# Nanobody mutations at the interface with DoeX

The target is the transcriptional regulatory protein DoeX.

Target sequence: MKLDRYDLKILEILSRDGRITKSKLAEAINLSVSPCWERVRRLEKAGVIEGYGARLNTDVLVKRTPVWVQIELKAHNAESFARFEALVHDTPEVTECVAVGGGVDYLVKFEATTIDTYQRLIDEWLVSDVGIERYFTYIVTKTVKRPSASISIDDLAT

Starting nanobody (numbered sequentially, as is the target): QVQLAETGGGLVQPGGARTLSCAASESIDNFKAMGWYRQAPGKPRELVAEIARTDFAVYGDSLKGRFTISRDNAANTVNLQMNNLAPEDTALYYCNARVYIDGWRVDYWGQGTQVTVSS

Folding the sequences together gives this model.
Amino acid sequence: MKLDRYDLKILEILSRDGRITKSKLAEAINLSVSPCWERVRRLEKAGVIEGYGARLNTDVLVKRTPVWVQIELKAHNAESFARFEALVHDTPEVTECVAVGGGVDYLVKFEATTIDTYQRLIDEWLVSDVGIERYFTYIVTKTVKRPSASISIDDLAT
Amino acid sequence: QVQLAETGGGLVQPGGARTLSCAASESIDNFKAMGWYRQAPGKPRELVAEIARTDFAVYGDSLKGRFTISRDNAANTVNLQMNNLAPEDTALYYCNARVYIDGWRVDYWGQGTQVTVSS
């Protein structure tokens, strides 16, 4: 699908304000409402826009203790990685996991209600057949910046 | 200097049962996991069972539910109940204890106890 500069502006604005009205979106990109809305529908149908949702301040809704864990596996092959990643997918308390280079294999974020809950979960992982060779636990003391869904049109430009 | 002592090995008839016990020189609560491995002649050492400090247990694929691992904090032992033993279970059975020191996995091993299932 080829995106033009109007499509890119729509994506930039919606990434920051998914509740913007049709008329305000059209005004912001210098189109009339009908052609603006047709572009939005086309982007949704093509899967470029996956959906809309609220960002929640979970700190006021539930107390959680975020914990980052760096993990190194004993074996570095496709079977070993798939086994570990399946365990990650099956653990609801894990809210983020990335594979990394540079001496560790994964960074894993646990969001558990207590440190004791985290300790029980990691202990169960250590007896699982995933072959954890090394791990370090980093208890989050402060969240300095949260992920943003915002995109700049410059990031999207070719 | 962690020392692990296995007991309960010996000769057993096919279909028989045995309980192996592993005593540790320090509290079994000091380890992230303890368990049992076995090695038959000419084969690599394989996992039989291991149990986390939380009592969460994992078993080797070949055991078909015949074995049960448990912790006995009062006796300071980790025990392996083996049922319906067959000649293929003949092996040297090792106790293992696992900790993480400076993030690194460290395993301690016992000397092993022989289980022989005679025909």
């Amino acid at each position: 699908m080829k995106l033009d500069r109007y499509d890119l502006k729509i994506l930039e604005i919606l990434s920051r304000d998914g509740r913007i009205t049709k008329s305000k979106l059209a005004e912001a990109i210098n189109l009339s409402v009908s052609p603006c809305w047709e572009r939005v529908r086309r982007l949704e149908k093509a899967g470029v826009i996956e959906g809309y949702g609220a960002r929640l301040n979970t700190d006021v809704l539930v107390k959680r203790t975020p914990v980052w864990v760096q993990i190194e596996l004993k074996a570095h092959n496709a079977e070993s990685f798939a086994r570990f990643e399946a365990l990650v997918h099956d653990t609801p308390e894990v809210t983020e996991c990335v594979a990394v280079g540079g001496g560790v294999d994964y960074l894993v974020k646990f969001e558990a209600t207590t440190i004791d809950t985290y300790q029980r979960l990691i202990d169960e992982w250590l007896v699982s057949d995933v072959g954890i060779e090394r791990y370090f636990t980093y208890i989050v003391t402060k969240t300095v910046k949260r992920p943003s869904a915002s995109i700049s049109i410059d990031d999207l430009a070719t | 200097q962690v020392q692990l002592a296995e007991t309960g090995g010996g000769l057993v008839q096919p279909g028989g049962a045995r309980t192996l016990s592993c005593a540790a020189s320090e509290s079994i609560d000091n380890f992230k996991a303890m368990g049992w491995y076995r090695q038959a002649p000419g084969k690599p050492r394989e996992l039989v069972a291991e149990i986390a400090r939380t009592d969460f247990a994992v078993y080797g694929d070949s055991l078909k539910g015949r074995f049960t691992i448990s912790r006995d904090n009062a006796a300071n032992t980790v025990n392996l109940q083996m049922n319906n033993l067959a000649p293929e279970d003949t092996a040297l059975y090792y106790c293992n204890a696992r900790v993480y020191i400076d993030g690194w996995r460290v395993d301690y091993w016992g000397q092993g106890t022989q289980v022989t299932v005679s025909s």

All structures and binding changes are computational predictions for each variant, not measurements.

## CDR3 and CDR2 against the target helix

In round 1, predicted binding by the R98F/Y100F variant far surpasses that of the starting design. Binder Arg98 and Tyr100 hydrogen-bond to the target backbone at Leu126 and Ile132, respectively. The phenylalanines give up those bonds, but both rest against Leu126. Phe100 also keeps target Tyr135 and adds contact with Ile132 and Arg134, while binder Trp104 reaches target Glu72. Nonpolar rings probably suit this patch, although neither mutation can be credited alone. The variant becomes the reference.

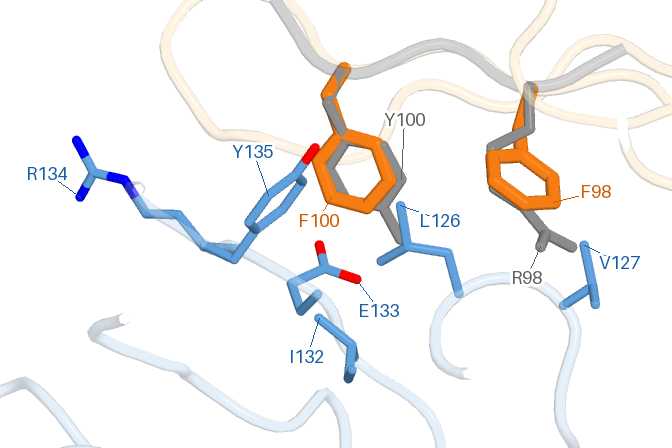
R98F and Y100F near target Leu126, Ile132 and Tyr135, with old side chains gray, new ones orange and target residues blue. In every panel, a dashed line is a polar contact in that particular model; some don't hold up in repeat predictions, and the text doesn't count them.

Under A52N in round 2, predicted affinity moves upward. Binder Ala52 only grazes target Val127, whereas Asn52 also brushes Asp123 and Glu124, and binder Phe98 gains contact with Val127. A small amide may suit this polar stretch of helix. A52N joins the reference.

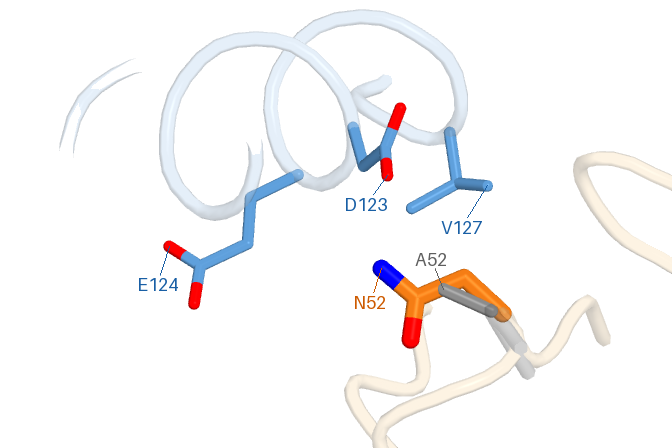
A52N beside target Asp123, Glu124 and Val127.

## The CDR3 strand pairing and its surroundings

Swap in F98M, D102Y, G103D and R105H in round 3, and the nanobody ends up a much weaker predicted binder. In the reference, binder Gly103 and Arg105 pair backbone to backbone with target Tyr135 and Glu133. The variant has no reliable placement, so damage to this pairing cannot be distinguished from loss of the Phe98 ring.

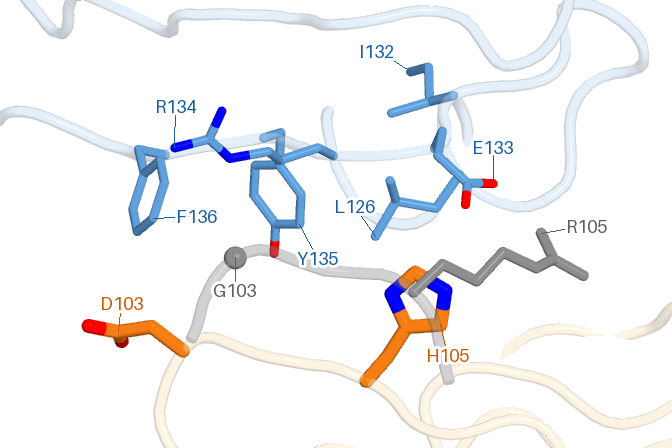
G103D and R105H overlaid on the earlier pose, along target Glu133 to Phe136.

In round 4, the F100H variant's computed binding falls far short of the reference, and its position on the target is uncertain. Binder Phe100 lies against target Leu126, Ile132, Arg134 and Tyr135. Histidine's smaller, more polar ring is probably a poor match for this largely hydrophobic site.

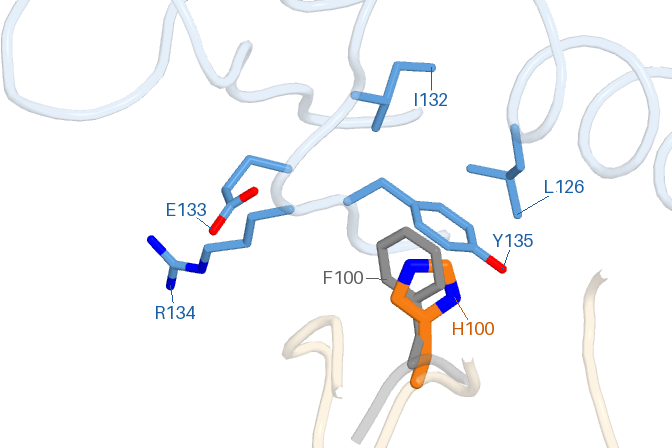
F100H overlaid on the earlier pose, near target Leu126, Ile132 and Tyr135.

In the model for round 5, R53E, F56L, F98W and G103D appear to leave the nanobody far worse at binding. No dependable complex emerges. R53E puts an acid where the binder had a salt bridge to target Asp123, which could be repulsive, but the mutations also alter both rings touching target Val127 and the strand-pairing glycine.

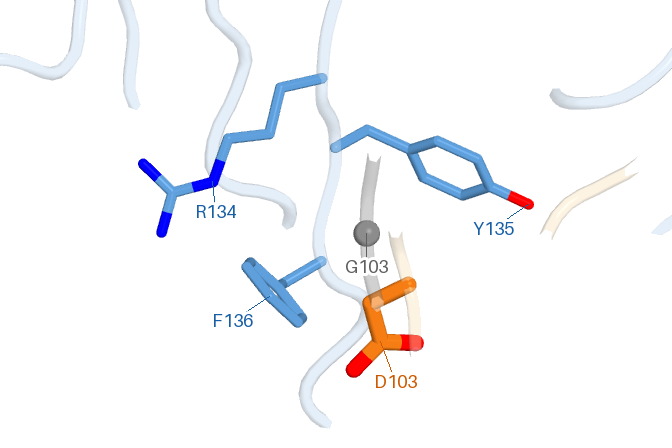
G103D overlaid on the earlier pose, beside target Arg134, Tyr135 and Phe136.

In round 6, predicted binding by the A33L/N52H/F98P/F100W variant trails the reference by a wide margin. The model cannot settle its placement. Both binder phenylalanines on target Leu126 are replaced, and positions 33 and 52 grow near target Val127. Crowding or backbone strain from proline could contribute.

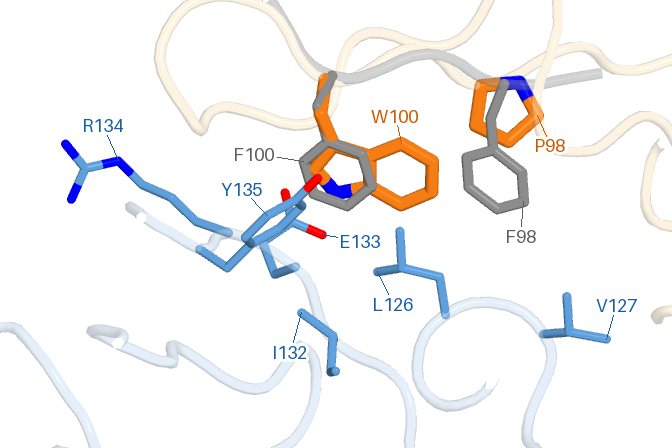
F98P and F100W near target Leu126, Val127 and Tyr135.

Under F100Y and W104Y in round 7, computed affinity drops steeply. Binder residue 100 regains its hydroxyl, and a smaller ring replaces the Trp104 that touches target Glu72, Glu133 and Arg134. Without a trustworthy pose, contacts cannot explain the drop.

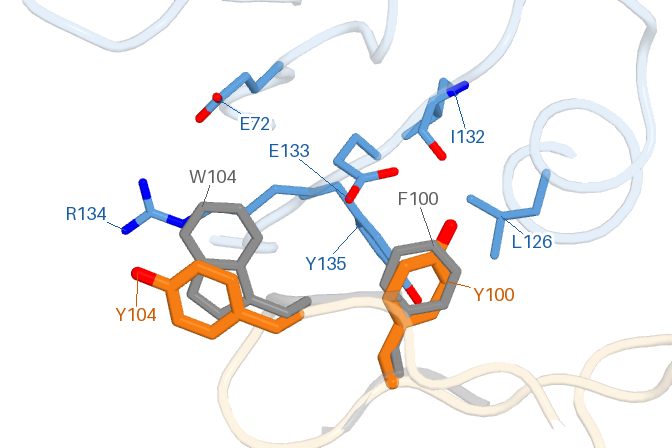
F100Y and W104Y overlaid on the earlier pose, near target Glu72, Leu126 and Arg134.

Swap in V58L, F98Y, D102E and G103E in round 8, and the result is a far weaker predicted binder with no well-defined docking. Binder Val58 and Phe98, both touching target Val127, become larger, and the glycine paired with target Tyr135 acquires a charged side chain. Their separate effects are unresolved.

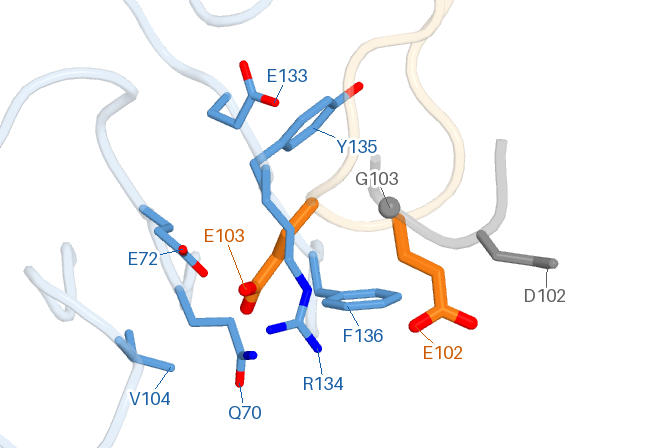
D102E and G103E overlaid on the earlier pose, near target Glu72, Arg134 and Phe136.

In round 9, the F100A variant's modelled binding greatly underperforms the reference, and its orientation is unreliable. A methyl group cannot span target Leu126 and Tyr135 as the binder's phenyl ring does. Together with F100H, this suggests that the site needs both size and a largely nonpolar surface.

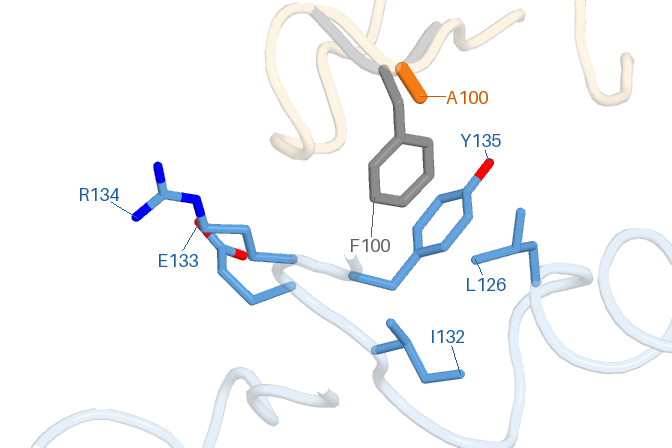
F100A beside target Leu126, Ile132 and Tyr135.

In the model for round 10, D102F and R105H appear to make the nanobody much worse at binding. Binder Asp102 only skims target Phe136, while Arg105 lies along target Glu133 and bonds to its backbone. Losing a positive charge beside that acid may matter, as may a hydrophobic residue at 102, but no credible pose is available to decide.

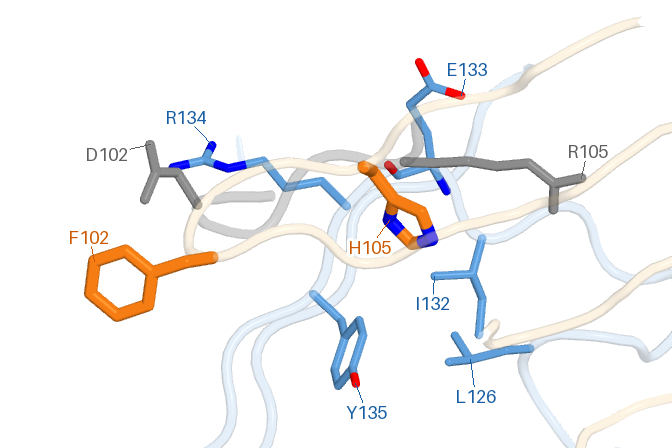
D102F and R105H overlaid on the earlier pose, near target Glu133, Arg134 and Tyr135.

In round 11, predicted binding by the G103P variant lags far behind the reference, with its placement unresolved. Binder Gly103 makes a main-chain hydrogen bond with target Tyr135. Proline lacks an amide hydrogen and restricts the backbone, and either property could disrupt the pairing.

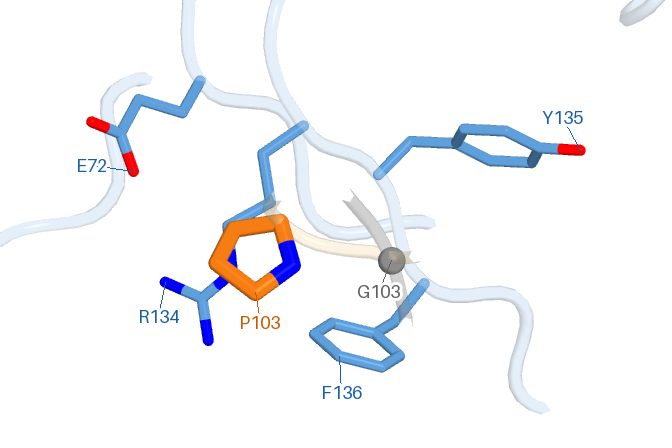
G103P overlaid on the earlier pose, beside target Arg134, Tyr135 and Phe136.

Under N52Y, F56P, F98L and F100L in round 12, expected affinity falls sharply. The binder loses the phenyl rings that cover target Glu124, Leu126, Val127 and Tyr135, while residue 52 becomes bulky. Poorer shape matching is plausible, but the complex is too uncertain to confirm it.

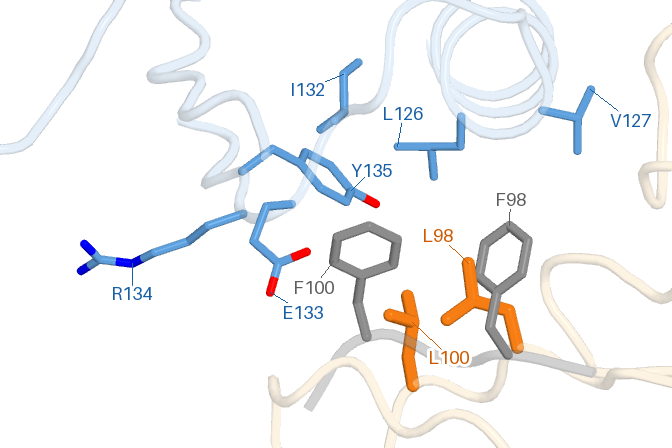
F98L and F100L overlaid on the earlier pose, near target Leu126, Val127 and Tyr135.

## Polar positions around the hydrophobic patch

Swap in K32N, E50D, F56L and G103S in round 13, and the nanobody is predicted to bind far more weakly. Binder Asn32 loses the Lys32 salt bridge to target Asp123. Asp50 scarcely reaches target Val127, which Glu50 contacts, and Leu56 keeps Glu124 but loses Val127. Binder Ser103 retains the backbone bond to target Tyr135 and adds contact with Phe136, so the losses along the helix are the likelier explanation.

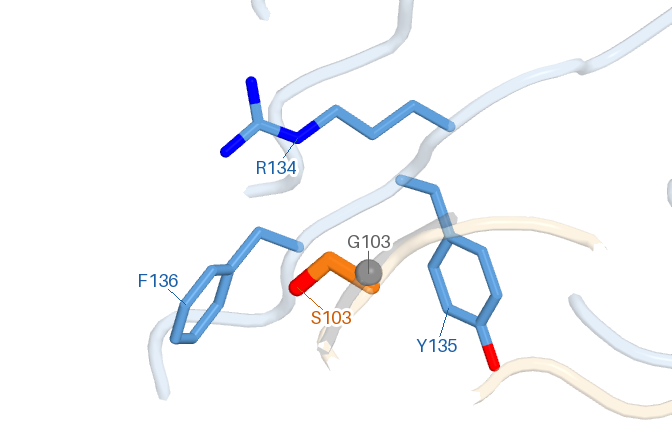
G103S beside target Arg134, Tyr135 and Phe136.

In round 14, the D29S/E50Q/V99T/W104Q variant's predicted binding outperforms the reference. Binder Gln104 gives up the tryptophan's contact with target Glu72, but stays against Glu133 and Arg134 and adds a hydrogen bond to Glu133. Binder Gln50 keeps target Val127, and positions 29 and 99 make no persistent contact before or after. The new bond may help, as may removing negative charge from a binder facing an acidic surface, but neither effect is isolated. All four mutations enter the reference.

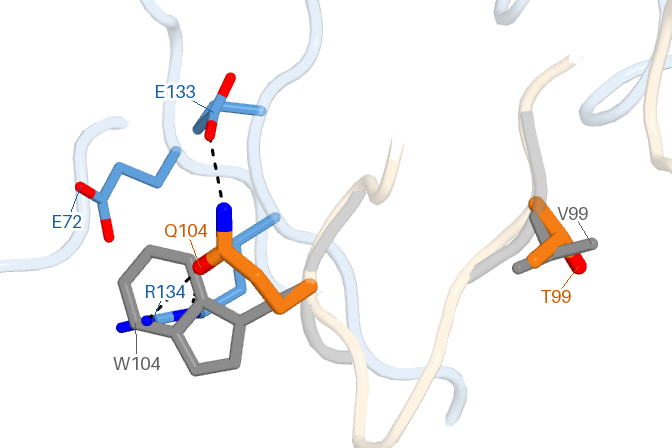
W104Q and V99T, with target Glu72, Glu133 and Arg134.

In the model for round 15, Q50D, F100G, D102Y and G103H appear to leave the nanobody a far poorer binder. It cannot be placed with confidence. Removing the binder's Phe100 ring from target Leu126 and Tyr135 could suffice, given F100A, although the other mutations may contribute.

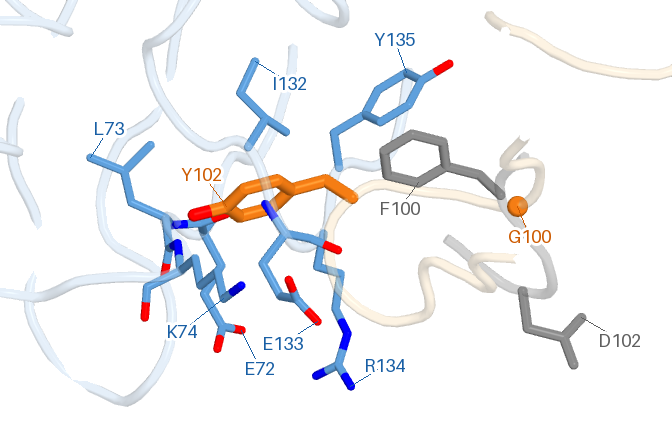
F100G and D102Y overlaid on the earlier pose, near target Glu72, Arg134 and Tyr135.

In round 16, computed binding by the K32Y/Q50N/Q104N/R105K variant trails that of the reference. Binder Tyr32 keeps target Leu126 but forfeits the Asp123 salt bridge. Asn104 bonds to target Arg134 instead of Glu133, while Lys105 preserves the pairing with Glu133. Binder Asn50 gains a backbone bond to target Val127, and binder Leu47 meets target Asp129. These additions apparently fail to offset the losses, which include binder Phe98 leaving Val127 and Phe100 leaving Arg134.

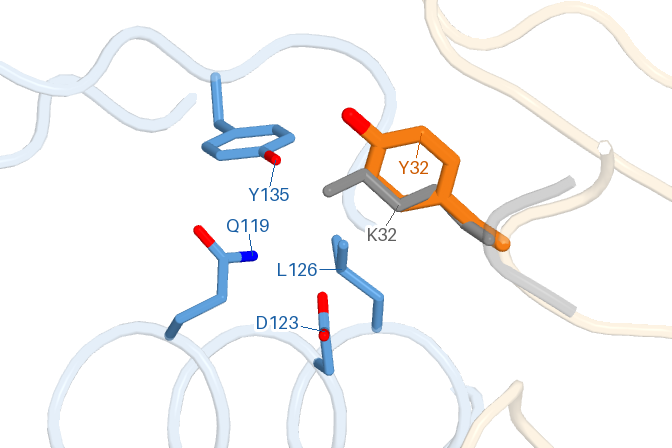
K32Y near target Asp123, Leu126 and Tyr135.

## CDR3 residues facing target Tyr135

Under F100Y in round 17, predicted affinity is essentially unchanged. Binder Tyr100 keeps target Leu126 and Tyr135, trading contact with Arg134 for a hydrogen bond to the Ile132 backbone. Either ring therefore fits this background. That hints that R98F drives round 1 and W104Y the drop in round 7, though the backgrounds differ. The reference keeps Phe100.

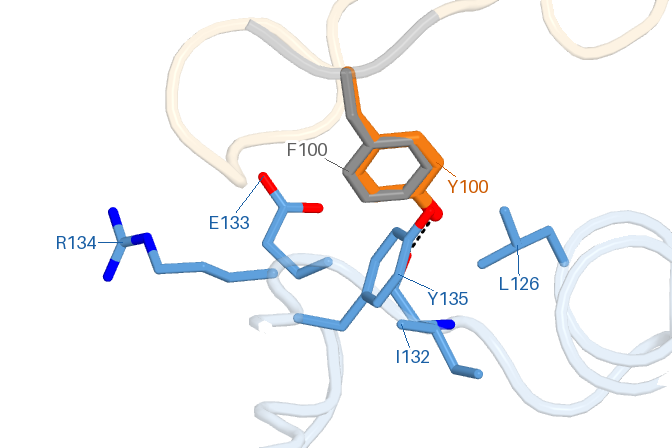
F100Y near target Leu126, Ile132 and Tyr135.

Swap in G103F in round 18, and the nanobody ends up a weaker predicted binder. Binder Phe103 leans against target Phe136, but the glycine's backbone bond to Tyr135 disappears. The bulky ring probably displaces the loop, and its new contact does not compensate.

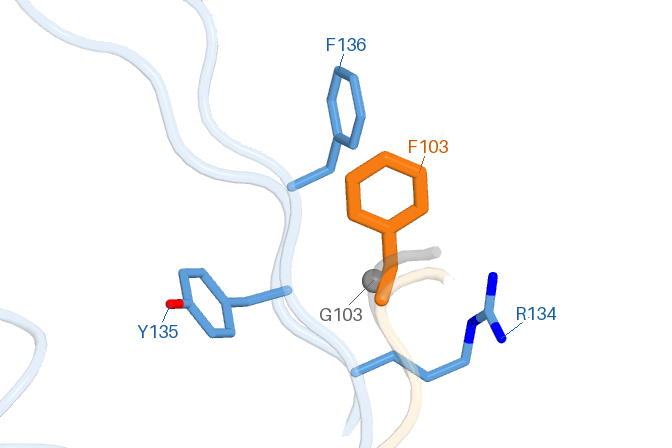
G103F beside target Arg134, Tyr135 and Phe136.

## The interface as a whole

The best design is the round 14 reference, carrying D29S, E50Q, A52N, R98F, V99T, Y100F and W104Q. It is predicted to bind far better than the starting nanobody, with a confidently modelled interface in which binder Asn52 hydrogen-bonds to the backbone of target Asp123.

Final sequence: QVQLAETGGGLVQPGGARTLSCAASESISNFKAMGWYRQAPGKPRELVAQINRTDFAVYGDSLKGRFTISRDNAANTVNLQMNNLAPEDTALYYCNAFTFIDGQRVDYWGQGTQVTVSS

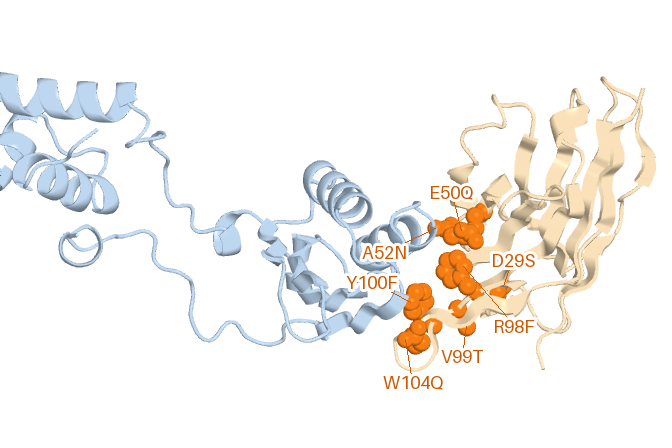
The final complex, with the target pale blue, the binder pale orange and side chains that differ from the start shown as orange spheres.

The predictions favor a binder that covers target Leu126, Val127 and Tyr135 with largely nonpolar side chains. Binder position 100 does best with phenylalanine or tyrosine, supported by Phe98, Phe56, Val58 and Gln50. Beside this patch, the favored design offers Lys32 and Arg53 to target Asp123, with a small amide at binder position 52. Along the target strand, it pairs binder Gly103 and Arg105 with the backbone of Tyr135 and Glu133, while Gln104 adds a hydrogen bond to Glu133.

The clearest things to avoid, from single mutations, are alanine or histidine at binder position 100 and proline or phenylalanine at 103. Combined mutations also argue, less directly, against replacing Phe56 or Phe98 and against giving up the salt bridges to target Asp123.